# Reshaping a nanobody against a bacterial peroxiredoxin

The target is a bacterial thioredoxin-dependent peroxiredoxin: MLQIGDQAPDFTLRTTTGATFRLAEQRGQRAIVLYFYPKDDTPGCTAEACSFRDQYEDFQDLGAEVIGVSSDSEASHQKFTQKHRLPFPLLADEGGKVRKLYEVPRSLLGILPGRVTFVIDKQGVIQYIFNSMQRATDHVSKAKEVLAGLAR

The starting binder is a nanobody: QVQLQESGGGLVQPGGSLRLSCAASGFDSRYPFMSWVRQAPGEGREWVSSINVGGGFLYYADSVKGRFTIARDNVKNTLYLLMDSLKSDDTAVYYCARTYNPYLPAEDDYWGQGTQVTVSS

Computed backbone of the complex, before any changes:
Amino acid sequence: MLQIGDQAPDFTLRTTTGATFRLAEQRGQRAIVLYFYPKDDTPGCTAEACSFRDQYEDFQDLGAEVIGVSSDSEASHQKFTQKHRLPFPLLADEGGKVRKLYEVPRSLLGILPGRVTFVIDKQGVIQYIFNSMQRATDHVSKAKEVLAGLAR
Amino acid sequence: QVQLQESGGGLVQPGGSLRLSCAASGFDSRYPFMSWVRQAPGEGREWVSSINVGGGFLYYADSVKGRFTIARDNVKNTLYLLMDSLKSDDTAVYYCARTYNPYLPAEDDYWGQGTQVTVSS
């Protein structure tokens, strides 16, 4: 299981409009808040995304990019982004390969994909892992707290 | 209210370079990015590149990575697109936009009038 202090596994996924995102290319450039969420356009996932949106300037001021990951298609991500005017990219992990690579546990007795946020520093090292299905917006506040500690 | 005006387009040979400029005014915190979007004749709009208005976060379409550079002068409130190694399929009208998303320009974003870039031998 991935732990704090581990190098975040590299991956390549497509963004909302099909542009390529590769995690290793961010190394040396910025910190990453990588959050895995179950499914577009559901109440918890909407609350989480909108909370990241509403605090997005704070994350940029702390030198961090926010990246959402779900197994929804690029088309679904595009609709979700437009509906809620999300300012950050959503990555299409169709088939769940990156979710498996990050060992994101399933929830509800294996019925739903889990909700986990990784804070990855500028060197690509995992600095925080928060796993909570029920506390969707806590993912945002805890990630921001960790980043503030690193930016000192 | 945001206003955007592009300039710097023109005719250039393949392999050549151009610098586009976008003079910007106004402020709207709901739109944290500035973007370049292009439209070739008879085609839909294609996102090219974005930068956040605070600076430091740069985004490029795969088709232009390594050839184009986006930059912003915060003092002059001017957005640039430095285009190198131009190819004929870069021929398009290039629009400056103030956008809420760095990858997905929207109809209700702020848009400039466009500047023509033609790459022809």

Numbering runs sequentially along each chain, without an antibody scheme. Both the structures and the calls on stronger, weaker or unchanged binding are computed rather than measured.

The site centres on the target's R85–P89 loop, flanked by a threonine-rich stretch at T15–T20 and by helices carrying Y56, Q60, T81 and Q82. The binder's CDR3 covers the loop and reaches target T17, while CDR1 meets target Y56, R85 and P87. CDR2 lies across target R30, Q60 and E65, and the framework hydrogen-bonds to target T20.

## 1. P32→F and F33→N

I'd call P32→F with F33→N a heavy loser for predicted binding. In the starting CDR1, P32 only grazes target P87, while F33 rests against target Y56 and P87. The variant cannot be placed reliably on the target. Losing the ring at 33 or the proline's backbone restraint could be responsible. The starting design remains the current lead.

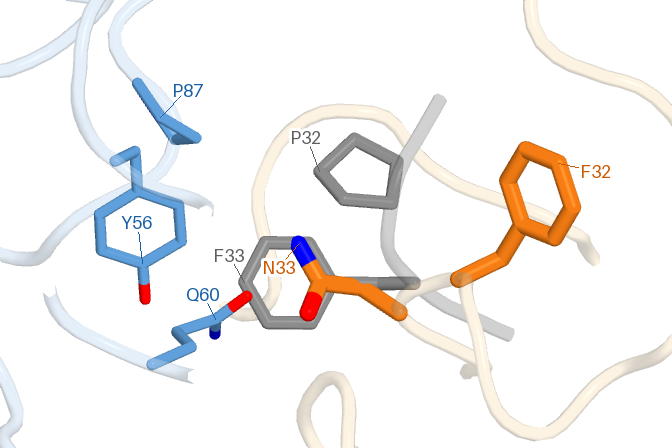
P32→F and F33→N near target Y56, Q60 and P87, with old side chains gray, new ones orange and target residues blue. Only one of the repeated predictions is pictured each time, with dashes for its possible hydrogen bonds; only those that persist from model to model count as bonds in the text.

## 2. Y103→E

When you put Y103→E into the binder, predicted affinity roughly holds. This CDR3 tyrosine lies over target T15, T17, A19 and P89, with a backbone hydrogen bond to T17. Glutamate gives up the packing but still bonds to T17, and binder P102 settles against target P87, perhaps compensating. The change is not kept.

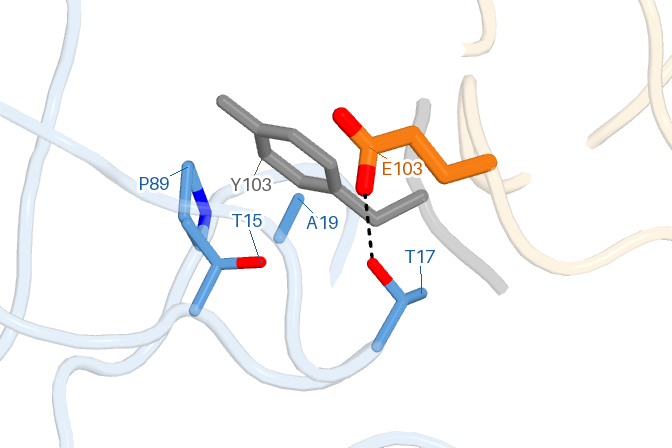
Y103→E beside target T15, T17, A19 and P89.

## 3. L58→W, Y100→D and N101→I

Once L58→W, Y100→D and N101→I are in the sequence, affinity is expected to be far lower. L58 in CDR2 hardly reaches target R30. In CDR3, however, Y100 leans on target R85 and L86, and N101 hydrogen-bonds to the L86 backbone, which an isoleucine side chain cannot do. No dependable complex emerges, so I can only suspect the CDR3 changes. All three are dropped.

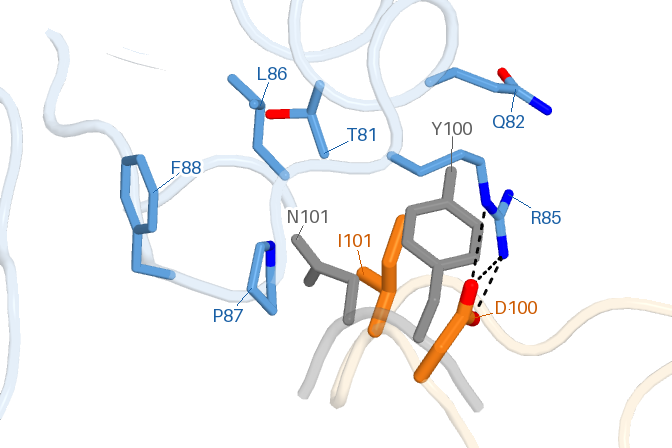
Y100→D and N101→I near target T81, Q82 and R85–F88.

## 4. F33→Y and G56→E

As a result of F33→Y and G56→E, modelled affinity is neither appreciably gained nor lost. The new tyrosine stays against target Y56 and trades packing with P87 for hydrogen bonds to target Y56, Q60 and the P87 backbone. Those may merely repay the cost of taking its hydroxyl out of water. Binder position 56, in CDR2, only brushes target R30 either way. Neither change is kept.

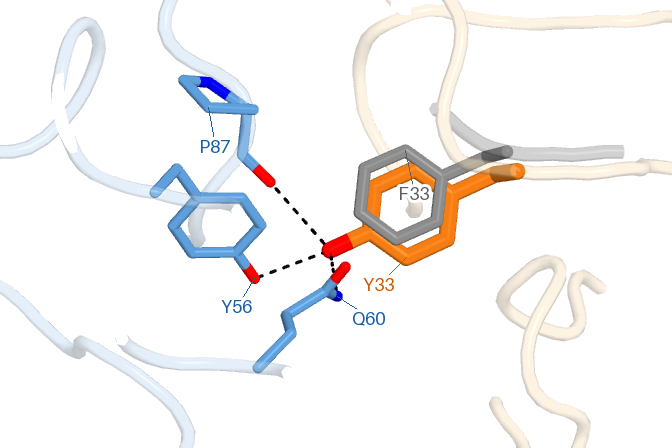
F33→Y among target Y56, Q60 and P87.

## 5. F57→W, L104→W and D108→Y

Under F57→W, L104→W and D108→Y, computed binding is far worse. In CDR2, W57 covers the same target patch as phenylalanine (R30, Q60 and G63–E65) and adds a bond to the Q60 backbone. In CDR3, W104 exchanges target T81 for T16, and Y108 gains no lasting contact in place of aspartate's salt bridge to target R85. Binder Y59 switches its hydrogen bond from target E65 to Q60, and binder D62 stops bonding to target T20. The lost bridge is a plausible cause, but it is not isolated. The current lead stands.

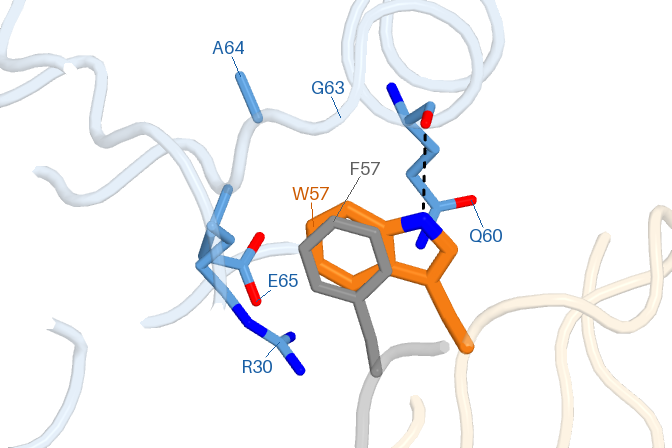
F57→W over target R30, Q60, G63, A64 and E65.

## 6. N101→H

Following N101→H, the nanobody is predicted to bind more weakly. Histidine touches target T81 and P87 but loses asparagine's hydrogen bond to the L86 backbone. Binder D62 also lets go of the target T20 backbone. I infer that extra packing cannot replace a short amide placed to meet the main chain. Asparagine stays.

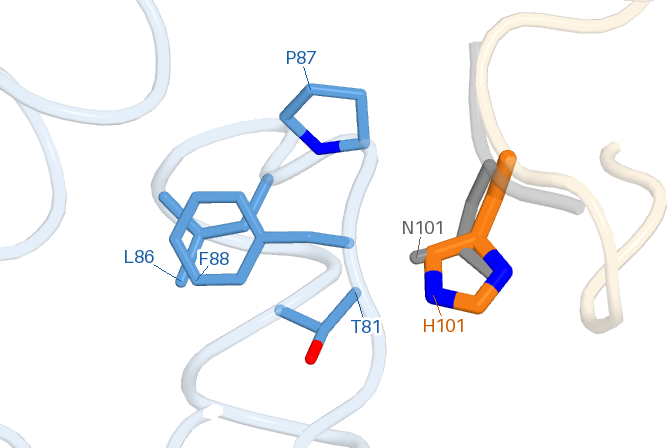
N101→H beside target T81, L86, P87 and F88.

## 7. Y59→I

I'd call Y59→I a large predicted loss. This CDR2 tyrosine both leans on and hydrogen-bonds to target E65, and with isoleucine no convincing binding mode appears. The shorter, branched side chain lacks the ring and the hydroxyl, so it probably makes a poor partner for a carboxylate. Tyrosine stays.

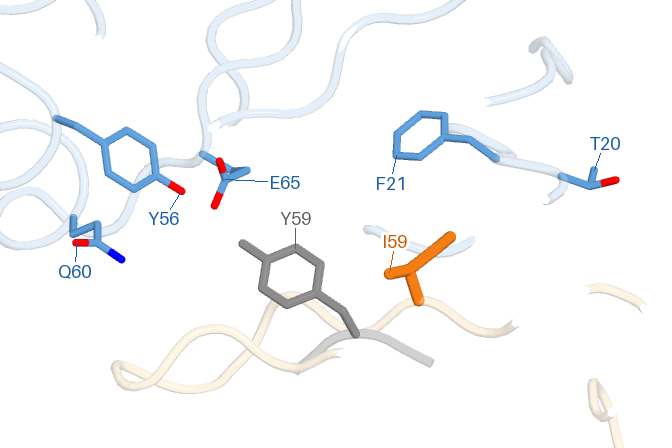
Y59→I with target T20, F21, Y56, Q60 and E65.

## 8. Y100→I

When you put Y100→I into CDR3, computed affinity stays about level. Isoleucine retains contact with target R85 and touches P87 instead of L86. Binder D62 gains a main-chain hydrogen bond to target G18, while binder L104 leaves target T17. Apparently an aliphatic surface can stand in for tyrosine here. The change is not carried forward.

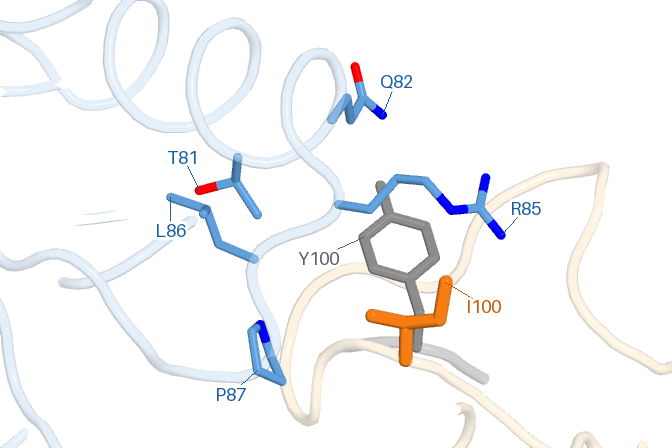
Y100→I near target T81, Q82, R85, L86 and P87.

## 9. F57→W, Y100→W and Y103→Q

Once F57→W, Y100→W and Y103→Q are in place, predicted affinity is higher, and this variant becomes the current lead. W57 again adds a bond to the target Q60 backbone. W100 keeps target R85 and L86 and extends onto T81 and Q82. Q103 gives up tyrosine's packing and only skims target T17, while binder P102 meets target P87.

There are possible costs: binder R30 approaches the like-charged target R85, binder Y59 trades target E65 for Q60, and binder D62 loses its bonds to target T20. The broader ring at 100 is an attractive explanation for the gain, but the credit belongs to the combination.

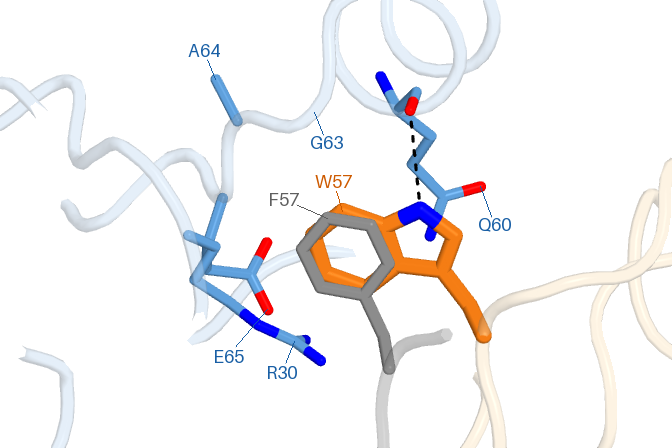
F57→W against target R30, Q60 and G63–E65.

## 10. F33→H

As a result of F33→H, predicted affinity is gained, and the change joins the current lead. Histidine stays against target Y56 and hydrogen-bonds to the P87 backbone. The binder shifts, so that its P32 touches target Y56 and its N52 bonds to Y56 and rests on target Q60. Binder R30 no longer crowds target R85, though binder W57 and Y59 lose their bonds to Q60.

Tyrosine reached the same backbone in variant 4 without a net gain, in a different sequence. I therefore suspect that the compact ring and the repositioning matter beyond that bond alone.

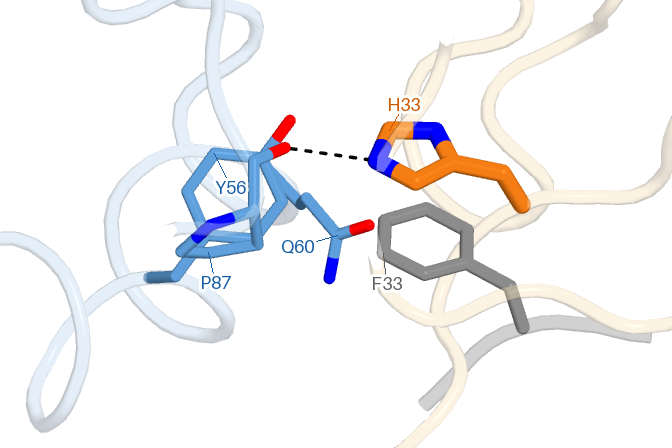
F33→H among target Y56, Q60 and P87.

## 11. N101→Y

Under N101→Y, modelled binding is far worse. The change removes the amide that bonds to the target L86 backbone, and the variant has no trustworthy placement to inspect. As with histidine, a ring seems ill suited to this spot. The current lead is unchanged.

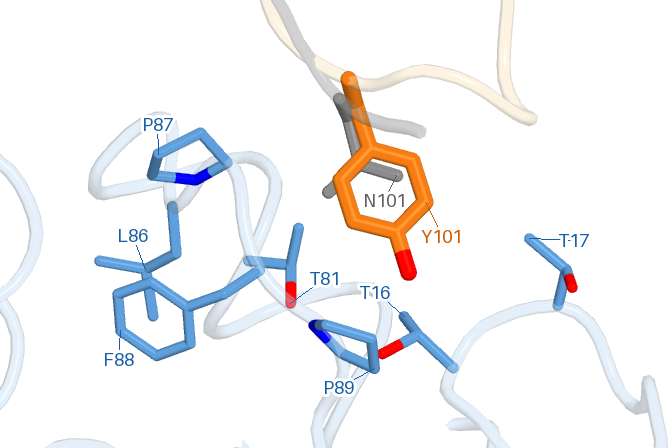
N101→Y near target T16, T17, T81 and L86–P89.

## 12. W57→Y and L104→F

Following W57→Y and L104→F, the nanobody is expected to bind much more weakly. In the current lead, W57 spans target R30, Q60, A64 and E65 and bonds to E65. Tyrosine gives up that bond, along with Q60 and A64, and bonds to target Q26. F104 keeps target Q78 and gains Q82 but leaves T16, T17 and T81. Binder G55 gains a backbone bond to target R30, while binder Y59 loses its packing against target E65. Either change could do the damage, and both are dropped.

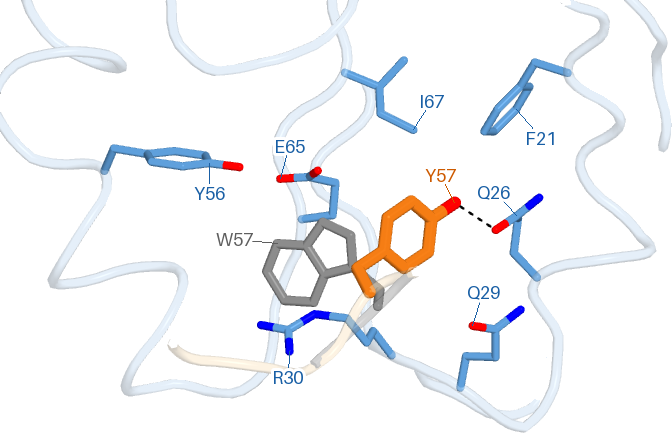
W57→Y with target Q26, R30, Y56 and E65.

## 13. G54→R and Q103→E

I'd call G54→R with Q103→E a winner for predicted binding, and both enter the current lead. In CDR2, glycine scarcely reaches target Q60, whereas arginine lies along target E57 and Q60 and forms a salt bridge with D61. Binder Q103 by now contacts and hydrogen-bonds to target T15 and T17, and glutamate does likewise. Binder Y59 loses its packing against target E65. A positive charge beside an acidic helix seems the likelier source of the gain, although arginine is not tested alone.

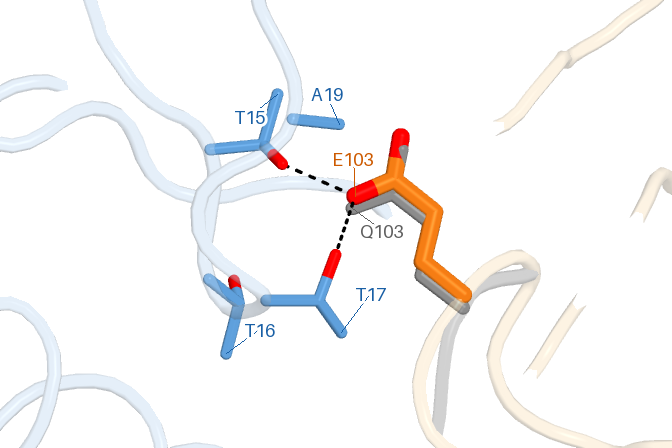
Q103→E beside target T15, T16, T17 and A19.

## 14. N101→Y

When you put N101→Y into this newer lead, predicted affinity falls sharply. This time the tyrosine can be placed: it touches target T81 and P87–P89 and bonds to target T16, but the L86 backbone bond is gone. Binder H33 also comes off target Y56, and binder W57 loses target G63 and its bond to E65. The bulk appears to unsettle distant parts of the interface. Asparagine stays.

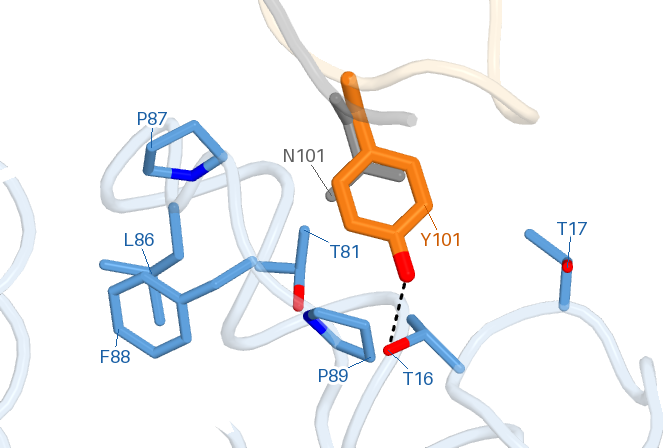
N101→Y among target T16, T81 and L86–P89.

## 15. L104→I

Once L104→I is in the sequence, expected affinity is essentially unchanged. Leucine touches target T17, Q78, T81 and Q82, while isoleucine touches T16 and T81. The contacts do not explain why the narrower footprint costs so little. Leucine is retained.

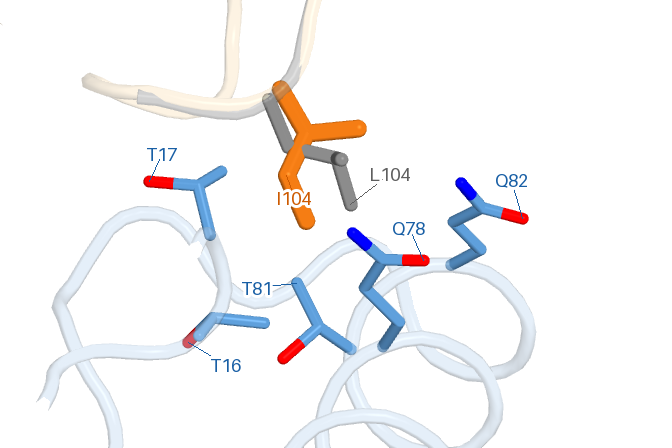
L104→I near target T16, T17, Q78, T81 and Q82.

## The final design and what the target wants

The best design is variant 13, predicted to bind far better than the start: QVQLQESGGGLVQPGGSLRLSCAASGFDSRYPHMSWVRQAPGEGREWVSSINVRGGWLYYADSVKGRFTIARDNVKNTLYLLMDSLKSDDTAVYYCARTWNPELPAEDDYWGQGTQVTVSS

It carries F33→H, G54→R, F57→W, Y100→W and Y103→E, the last by way of glutamine.

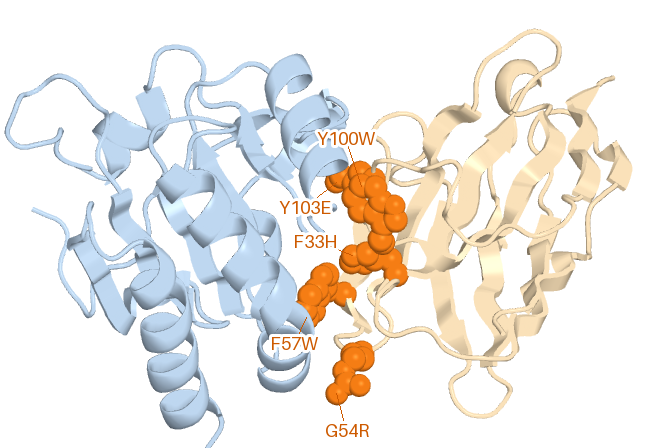
The final complex, with the target pale blue, the binder pale orange and side chains that differ from the start as orange spheres.

The predictions favor a binder that holds the target's central loop with a small amide at 101, bonded to the L86 backbone, and a compact polar ring at 33, between target Y56 and P87. They also favor tyrosine at 59, facing target E65. These preferences rest on single changes.

Evidence from combined changes supports tryptophan at binder 57 and 100 for broad coverage, arginine at 54 toward target D61, and aspartate at 108 opposite target R85. Binder 103 is more forgiving, accepting tyrosine or a hydrogen-bonding glutamine or glutamate by the target's threonines, and 104 accepts leucine or isoleucine.

The predictions argue against rings at binder 101 and isoleucine at 59. Less certainly, they disfavor aromatics at 104 and giving up P32 together with the ring at 33.